Student: A tyrosine on a loop of this target, a PilZ domain-containing protein from Gammaproteobacteria, meets two helices of the starting minibinder. How do mutations around it and along the neighbouring strands fare?

The target is: MKDQRQFLRKALHCTVSIFDENQKSVGVMADYSDTGIMIASYQAIAVNQTFHFSMIDLPGNSGTKRSGRIEVQSAWCDKINTTQFGTGFRLLKADDSAKQMFQSYDAAQ

The starting binder is: SALAELFAEFRKKLEKNPKLVEEISEEFKKIFEEAEGLSEEDLEALAEMHAYLFRLTRALEAQ

The predicted pose of the binder on its target:
């Protein structure tokens, strides 16, 4: 059953890197919203599974690296080109640092 | 760093010929998958190039 309710995703204008619990790079956050995120990766991600990721934004123009932890559940994974997959996740939890990072992205846009 | 210089060359080629995006993405994917023990600077370069390739691919698909 496909959920037809609107998911408001905002394009990121900074680079946010995603790491798994083993500190291995998963990919980059491509889009985000109040309820979910999209990650671009070079490997497919299993759907309907829960993951614990670290998000680290790069110090681009900010000059300060920040990190936050999130708990997410994969909802869909599609190949977006010959090399990359896009995976949509439902955001289940975010620590205080991650919440502040998300809030700062809203203000920058 | 050596990775940052390589990725600058990738971007230069893509600016001249965006059709190379698949070929360059394949080369980048190998680097991404084989990367171990990277410095903080190199990890940042890797993430920035990944984001660049993703955004370029998305832009080309929108045409």
């Amino acid at each position: 059953m496909k959920d037809q309710r609107q998911f408001l995703r905002k394009a990121l204008h900074c680079t946010v890197s995603i790491f798994d619990e083993n500190q291995k790079s998963v990919g980059v956050m491509a889009d985000y919203s109040d309820t979910g995120i999209m990650i671009a990766s070079y490997q497919a991600i299993a759907v309907n599974q829960t993951f614990h990721f670290s998000m680290i934004d790069l110090p681009g123009n900010s000059g300060t690296k920040r990190s936050g932890r999130i708990e997410v559940q994969s909802a869909w994974c599609d190949k977006i080109n010959t090399t990359q997959f896009g995976t949509g996740f439902r955001l289940l939890k975010a620590d205080d640092s991650a919440k502040q990072m998300f809030q700062s992205y809203d203000a920058a846009q | 760093s050596a990775l940052a210089e390589l990725f600058a060359e990738f971007r230069k080629k893509l600016e001249k010929n965006p059709k190379l995006v698949e070929e360059i993405s394949e080369e980048f994917k190998k680097i991404f998958e084989e990367a171990e023990g990277l410095s903080e600077e190199d990890l940042e370069a890797l993430a920035e190039m990944h984001a660049y390739l993703f955004r370029l691919t998305r832009a080309l698909e929108a045409q």

Tutor: Each trial is compared with the parent, the best design so far. All structures and binding outcomes here are predicted, not measured.

Student: Take E26R with R55M. Binder Glu26 rests on target Thr83, and Arg55 grazes target Leu12, Cys14 and Thr15.

Tutor: Computed binding is about unchanged, so the parent stays. Arg26 only brushes Thr83 and Met55 has no stable contact, suggesting that neither original contact matters much.

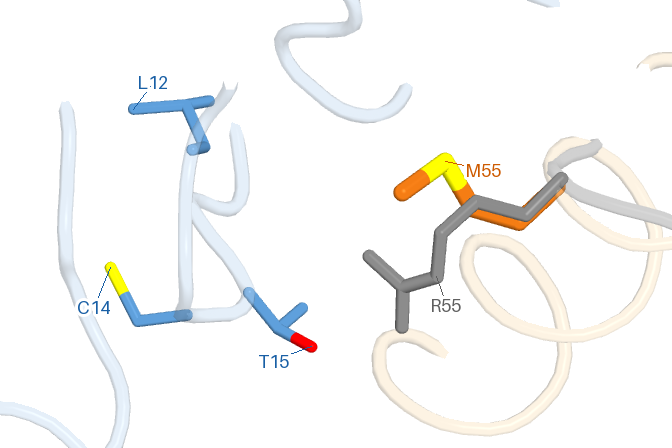
R55M near target Leu12, Cys14 and Thr15, with the old side chain gray, the new one orange and target residues blue. Each close-up shows one of several predicted models, with close polar atoms joined by dashes; the discussion ignores those that don't recur across predictions.

Student: What about F32E with L43M? Phe32 lies against target Ser25, Val26 and Tyr42, while Leu43 has no steady partner.

Tutor: The pair is predicted to improve binding and becomes the parent. Glu32 hydrogen-bonds to target Ser25 and, through backbone, Lys24, while Met43 settles on target Phe19. Both plausibly match their surroundings, one polar and one greasy, but their effects can't be separated.

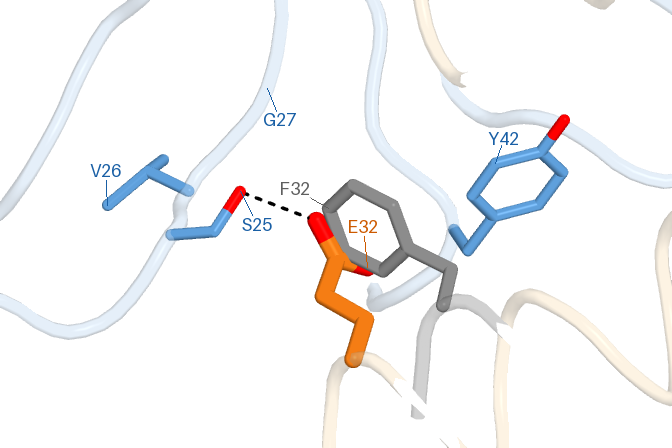
F32E beside target Ser25, Val26 and Tyr42.

Student: And E48R? Glu48, in the third helix, just reaches target Leu58.

Tutor: Computed binding goes down sharply, and no reliable pose emerges. So light a contact doesn't explain the loss.

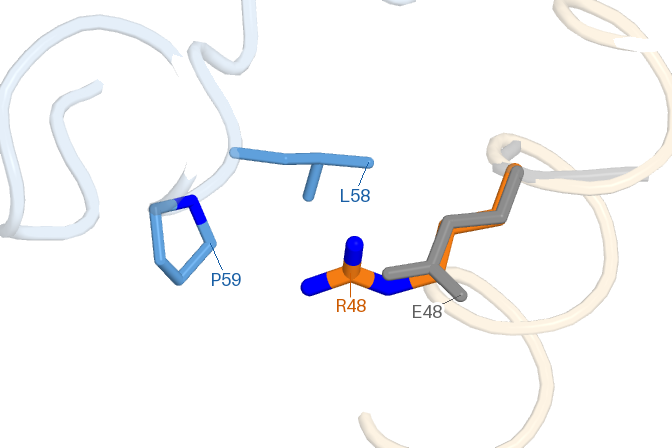
E48R near target Leu58 and Pro59.

Student: How about E32Y with H50M? Glu32 bonds to target Lys24 and Ser25; His50 covers target Gly27, Val28 and Tyr42.

Tutor: This is predicted to bind more weakly. Met50 keeps the same partners and Tyr32 still bonds to Ser25, but binder residues 32 and 35 lose their backbone bonds to Lys24, which may be the cost.

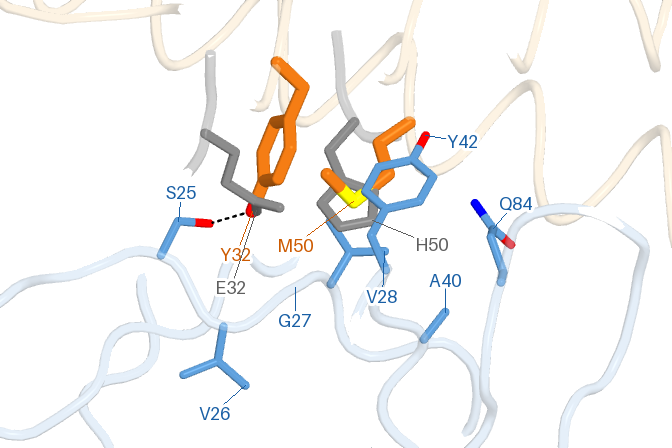
H50M and E32Y among target Ser25, Gly27, Val28 and Tyr42.

Student: What of A47L with L53K? Ala47 skims target Thr15, Ser17, Val28 and Leu58, and Leu53 skims Tyr42 and Gln84.

Tutor: The calculation strongly disfavors them and gives no dependable pose. Leucine may crowd the target's strands, or lysine may put charge in a nonpolar spot.

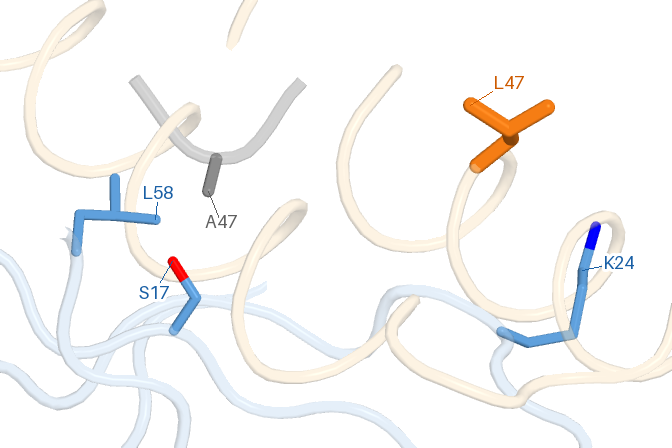
A47L, laid onto the earlier design's pose, near target Ser17, Lys24 and Leu58.

Student: Consider K29M, E34Q, E40D and A51H. On the target, Lys29 leans on Tyr42, Glu34 brushes Lys24, Glu40 salt-bridges Lys65, and Ala51 grazes Thr15 and Val28.

Tutor: Together they are predicted to impair binding severely, leaving the placement uncertain. Histidine might not fit where alanine does, but any of the four could be responsible.

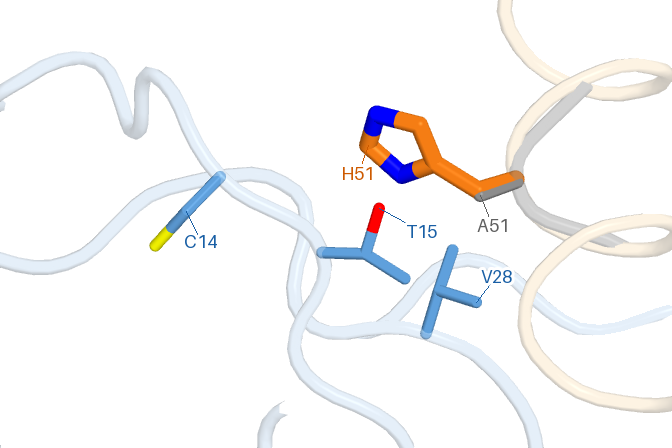
A51H near target Cys14, Thr15 and Val28.

Student: And A47G with H50N? Ala47 lightly touches target Ser17, Val28 and their neighbours; His50 sits over Gly27, Val28 and Tyr42.

Tutor: Computed binding goes up, and both carry forward. Gly47 grazes Ser17 and Leu58, Asn50 keeps Gly27 and Val28, and binder Glu33 now rests on target Gln43. Smaller residues may let the third helix sit more comfortably against the strands.

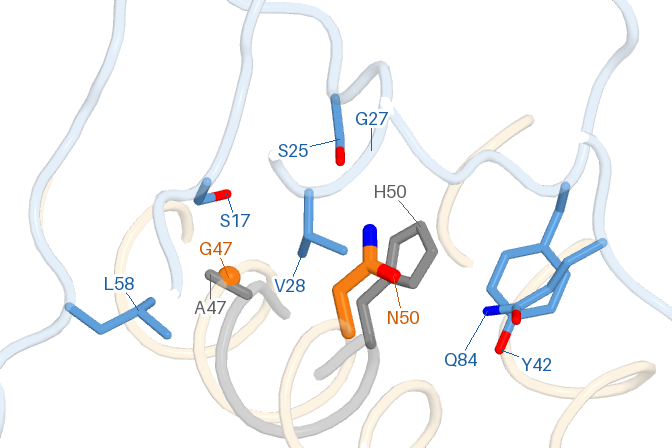
H50N and A47G facing target Ser17, Gly27, Val28 and Tyr42.

Student: What happens with E33F and E61R? Glu33 hydrogen-bonds to target Gln43 and, through backbone, Lys24; Glu61 barely reaches target Ile80 and Asn81.

Tutor: They are predicted to diminish binding greatly. Arg61 bonds to the backbone of Ile80, and Phe33 keeps the Lys24 link but loses Gln43. A ring with no polar group may suit that spot poorly.

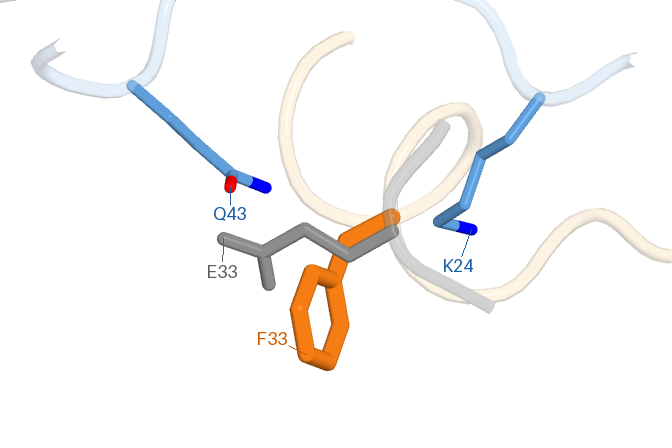
E33F beside target Lys24 and Gln43.

Student: How about F28Y with L53V? Phe28 presses on target Tyr42, which Leu53 brushes.

Tutor: Computed binding falls steeply, with no trustworthy pose. The added hydroxyl may disturb packing around Tyr42, or valine, a poorer helix former, may unsettle the binder.

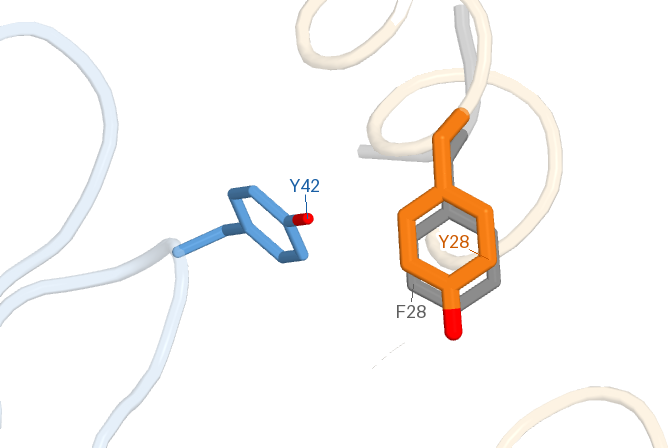
F28Y beside target Tyr42.

Student: And F28N with L38V? Phe28 has that Tyr42 contact, and Leu38, in a binder loop, skims target Phe19 and Gln23.

Tutor: This is heavily disfavored by the calculation, again without a settled pose. Both Phe28 replacements fit a need for a nonpolar ring there, though neither comes alone.

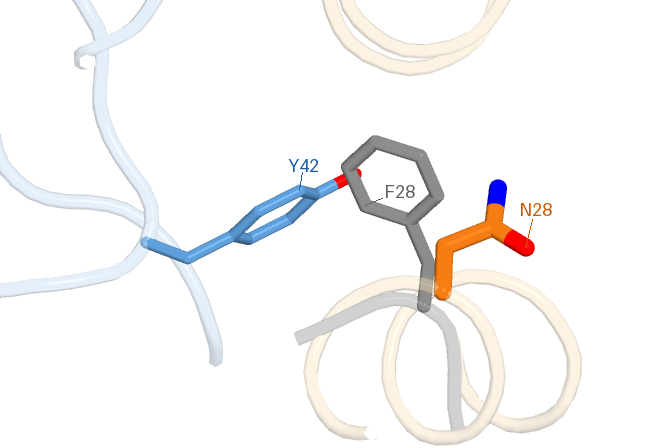
F28N beside target Tyr42.

Student: What about N50V with E61T? Asn50 lies on target Gly27 and Val28; Glu61 grazes target Ile80 and Asn81.

Tutor: The variant is predicted to bind far more weakly. Val50 keeps the same partners and Thr61 has none, so contacts explain little. Both new residues are beta-branched, which could strain the helix.

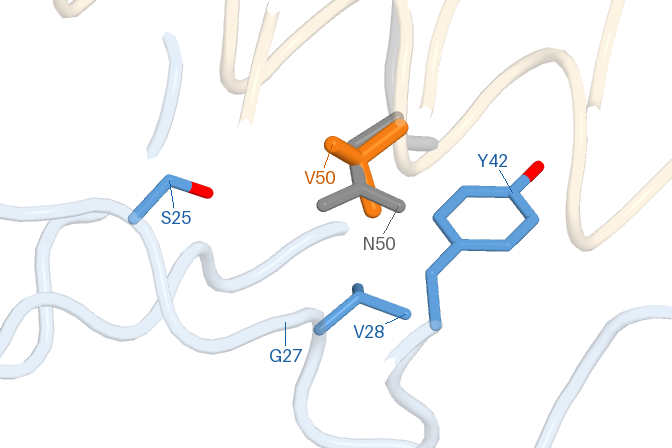
N50V near target Ser25, Gly27, Val28 and Tyr42.

Student: Take E33F with F54R. Glu33 bonds to target Lys24 and Gln43, and Phe54 covers target Val28, Ala30 and Ala40.

Tutor: Computed binding drops a long way. Phe33 again loses Gln43, Arg54 keeps only Ala30, and Asn50 leaves Gly27. A charge probably suits this hydrophobic patch badly, although E33F may share the blame.

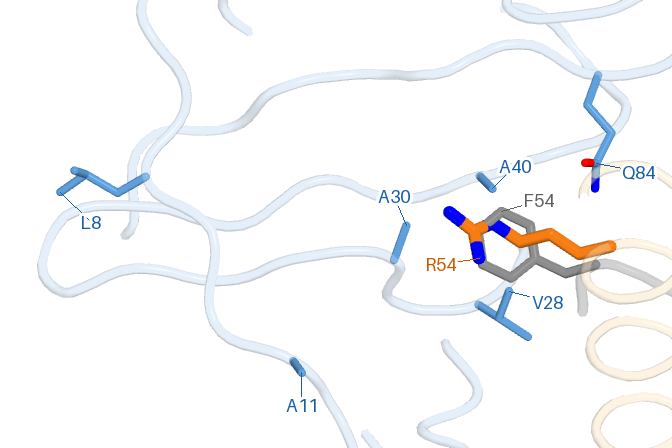
F54R over target Val28, Ala30 and Ala40.

Student: And F54W alone, where Phe54 covers that same patch?

Tutor: It is predicted to boost binding and joins the parent. Trp54 retains Val28, Ala30 and Ala40 and extends to target Ile80. The small alanines apparently leave room for a broader ring, and here the credit belongs to one mutation.

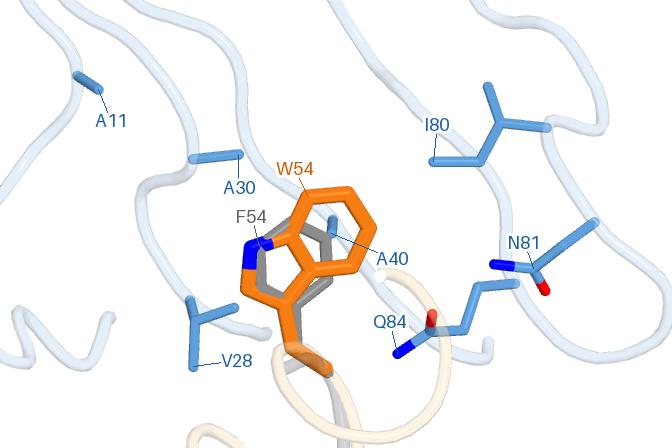
F54W over target Val28, Ala30, Ala40 and Ile80.

Student: What of E36F with E48R? Glu36 brushes target Lys24, and Glu48 now rests on target Leu58.

Tutor: Computed binding holds about level, so the parent stays. Phe36 still only brushes Lys24, while Arg48 lies along Leu58 and Pro59. Given the earlier loss with E48R, its effect seems to depend on the rest of the binder.

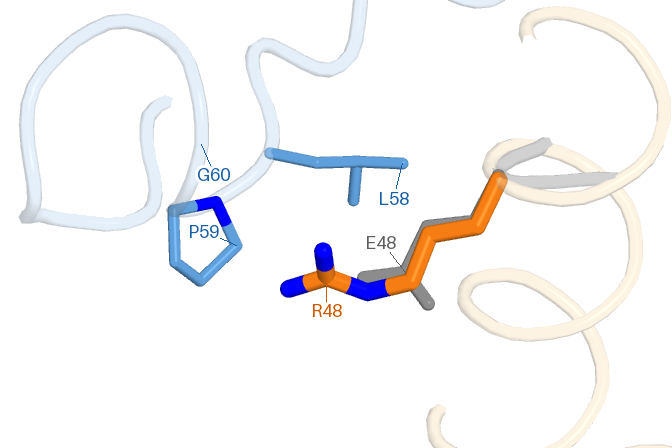
E48R near target Leu58, Pro59 and Gly60, with the old binder laid onto the new pose.

Student: How about K29Q with W54L? Lys29 leans on target Tyr42; Trp54 spans target Val28, Ala30, Ala40 and Ile80.

Tutor: The pair is predicted to impair binding substantially. Gln29 keeps Tyr42, but Leu54 reaches only Ala40 and Gln84, and Asn50 slips off Gly27. Leucine is probably too small to cover the patch.

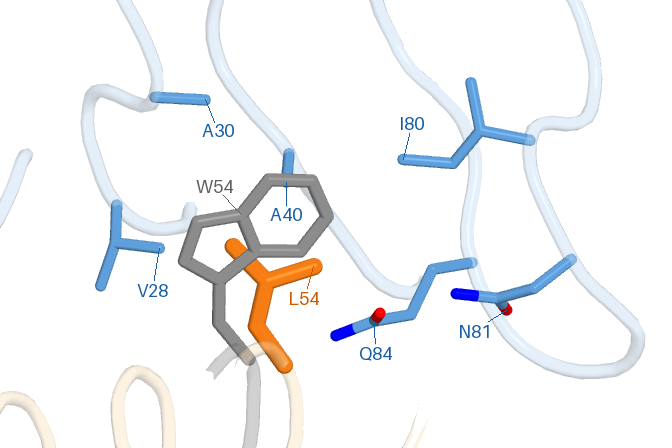
W54L over target Val28, Ala30, Ala40 and Gln84.

Student: Consider E32A, M43Q, G47A and W54F. Glu32 bonds to target Ser25, Met43 rests on Phe19 and Gln23, Gly47 skims Ser17 and Val28, and Trp54 fills its patch.

Tutor: Computed binding goes down steeply, and no convincing pose remains. Every position altered here comes from an earlier gain, so the losses may add up.

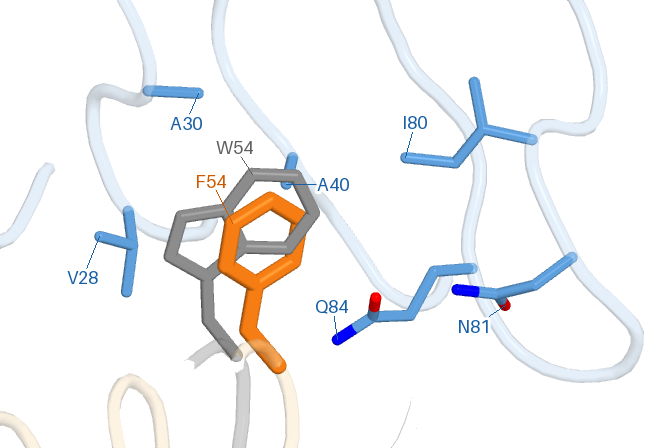
W54F near target Val28, Ala30, Ala40 and Ile80.

Student: And E32K with W54F? Glu32 holds target Ser25, and Trp54 stretches from target Val28 to Ile80.

Tutor: This is predicted to bind much more weakly. Lys32 keeps the hydrogen bond but not the packing, Phe54 loses Ile80, and Asn50 loses Gly27. The smaller ring likely costs something, and a positive charge near target Lys24 may too.

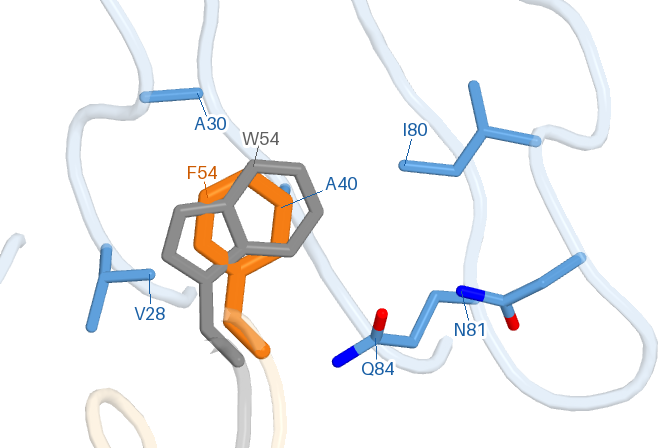
W54F with target Val28, Ala40, Ile80 and Gln84.

Student: What about E5A, E9Y, E44D and L46F? Glu44 salt-bridges target Lys65; Glu5, Glu9 and Leu46 have no steady target contact.

Tutor: The set is favored by the calculation and becomes the parent. Phe46 nestles against target Phe19 and Ser25, Asp44 keeps the bridge, and Ala5 and Tyr9 stay clear of the target. Binder Gly37 gains backbone bonds to target Asn22 and Gln23, though Thr57 leaves target Asn81. The new aromatic packing is a plausible contributor, but nothing isolates it.

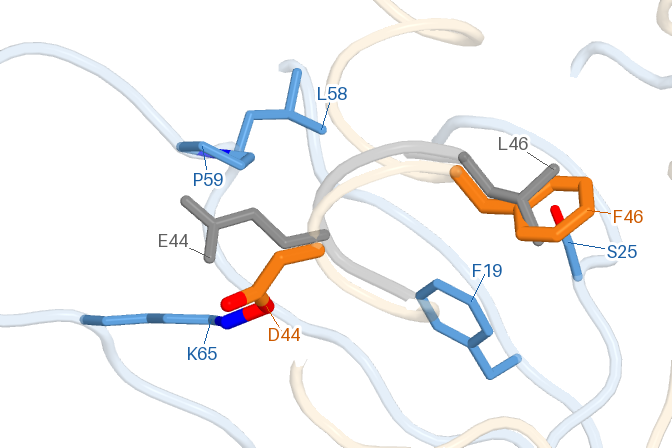
E44D and L46F near target Phe19, Ser25 and Lys65.

Student: Which design is best overall?

Tutor: That one, which is predicted to bind far more tightly than the start. Its sequence is: SALAALFAYFRKKLEKNPKLVEEISEEFKKIEEEAEGLSEEDMDAFGEMNAYLWRLTRALEAQ

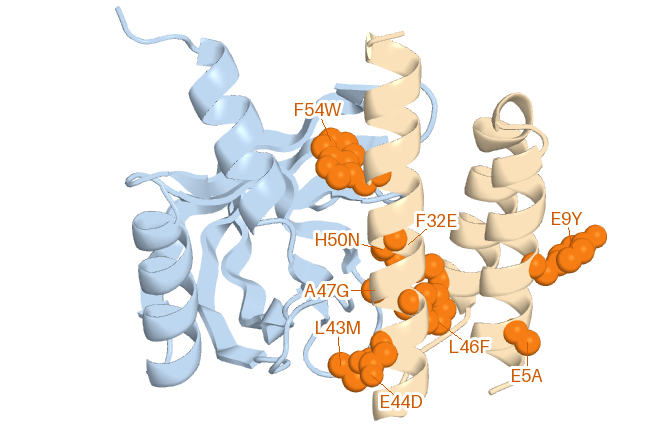
The final complex, with the target pale blue, the binder pale orange and side chains that differ from the start as orange spheres.

Student: So what does this target want?

Tutor: Most clearly, the predictions favor a broad aromatic, tryptophan, at binder position 54, over target Val28, Ala30, Ala40 and Ile80. The other preferences rest on combined mutations. They favor binder Phe28 against target Tyr42, with Lys29 alongside, and nonpolar Met43 and Phe46 on target Phe19. Small Gly47 and Asn50 face the strands. Glu32 and the following loop hydrogen-bond along target Asn22 to Ser25, and an acid at 44 pairs with target Lys65.

The predictions lean against charged or smaller residues at 54, replacing Phe28 or Glu32, phenylalanine at 33, and extra bulk at 47 or 51.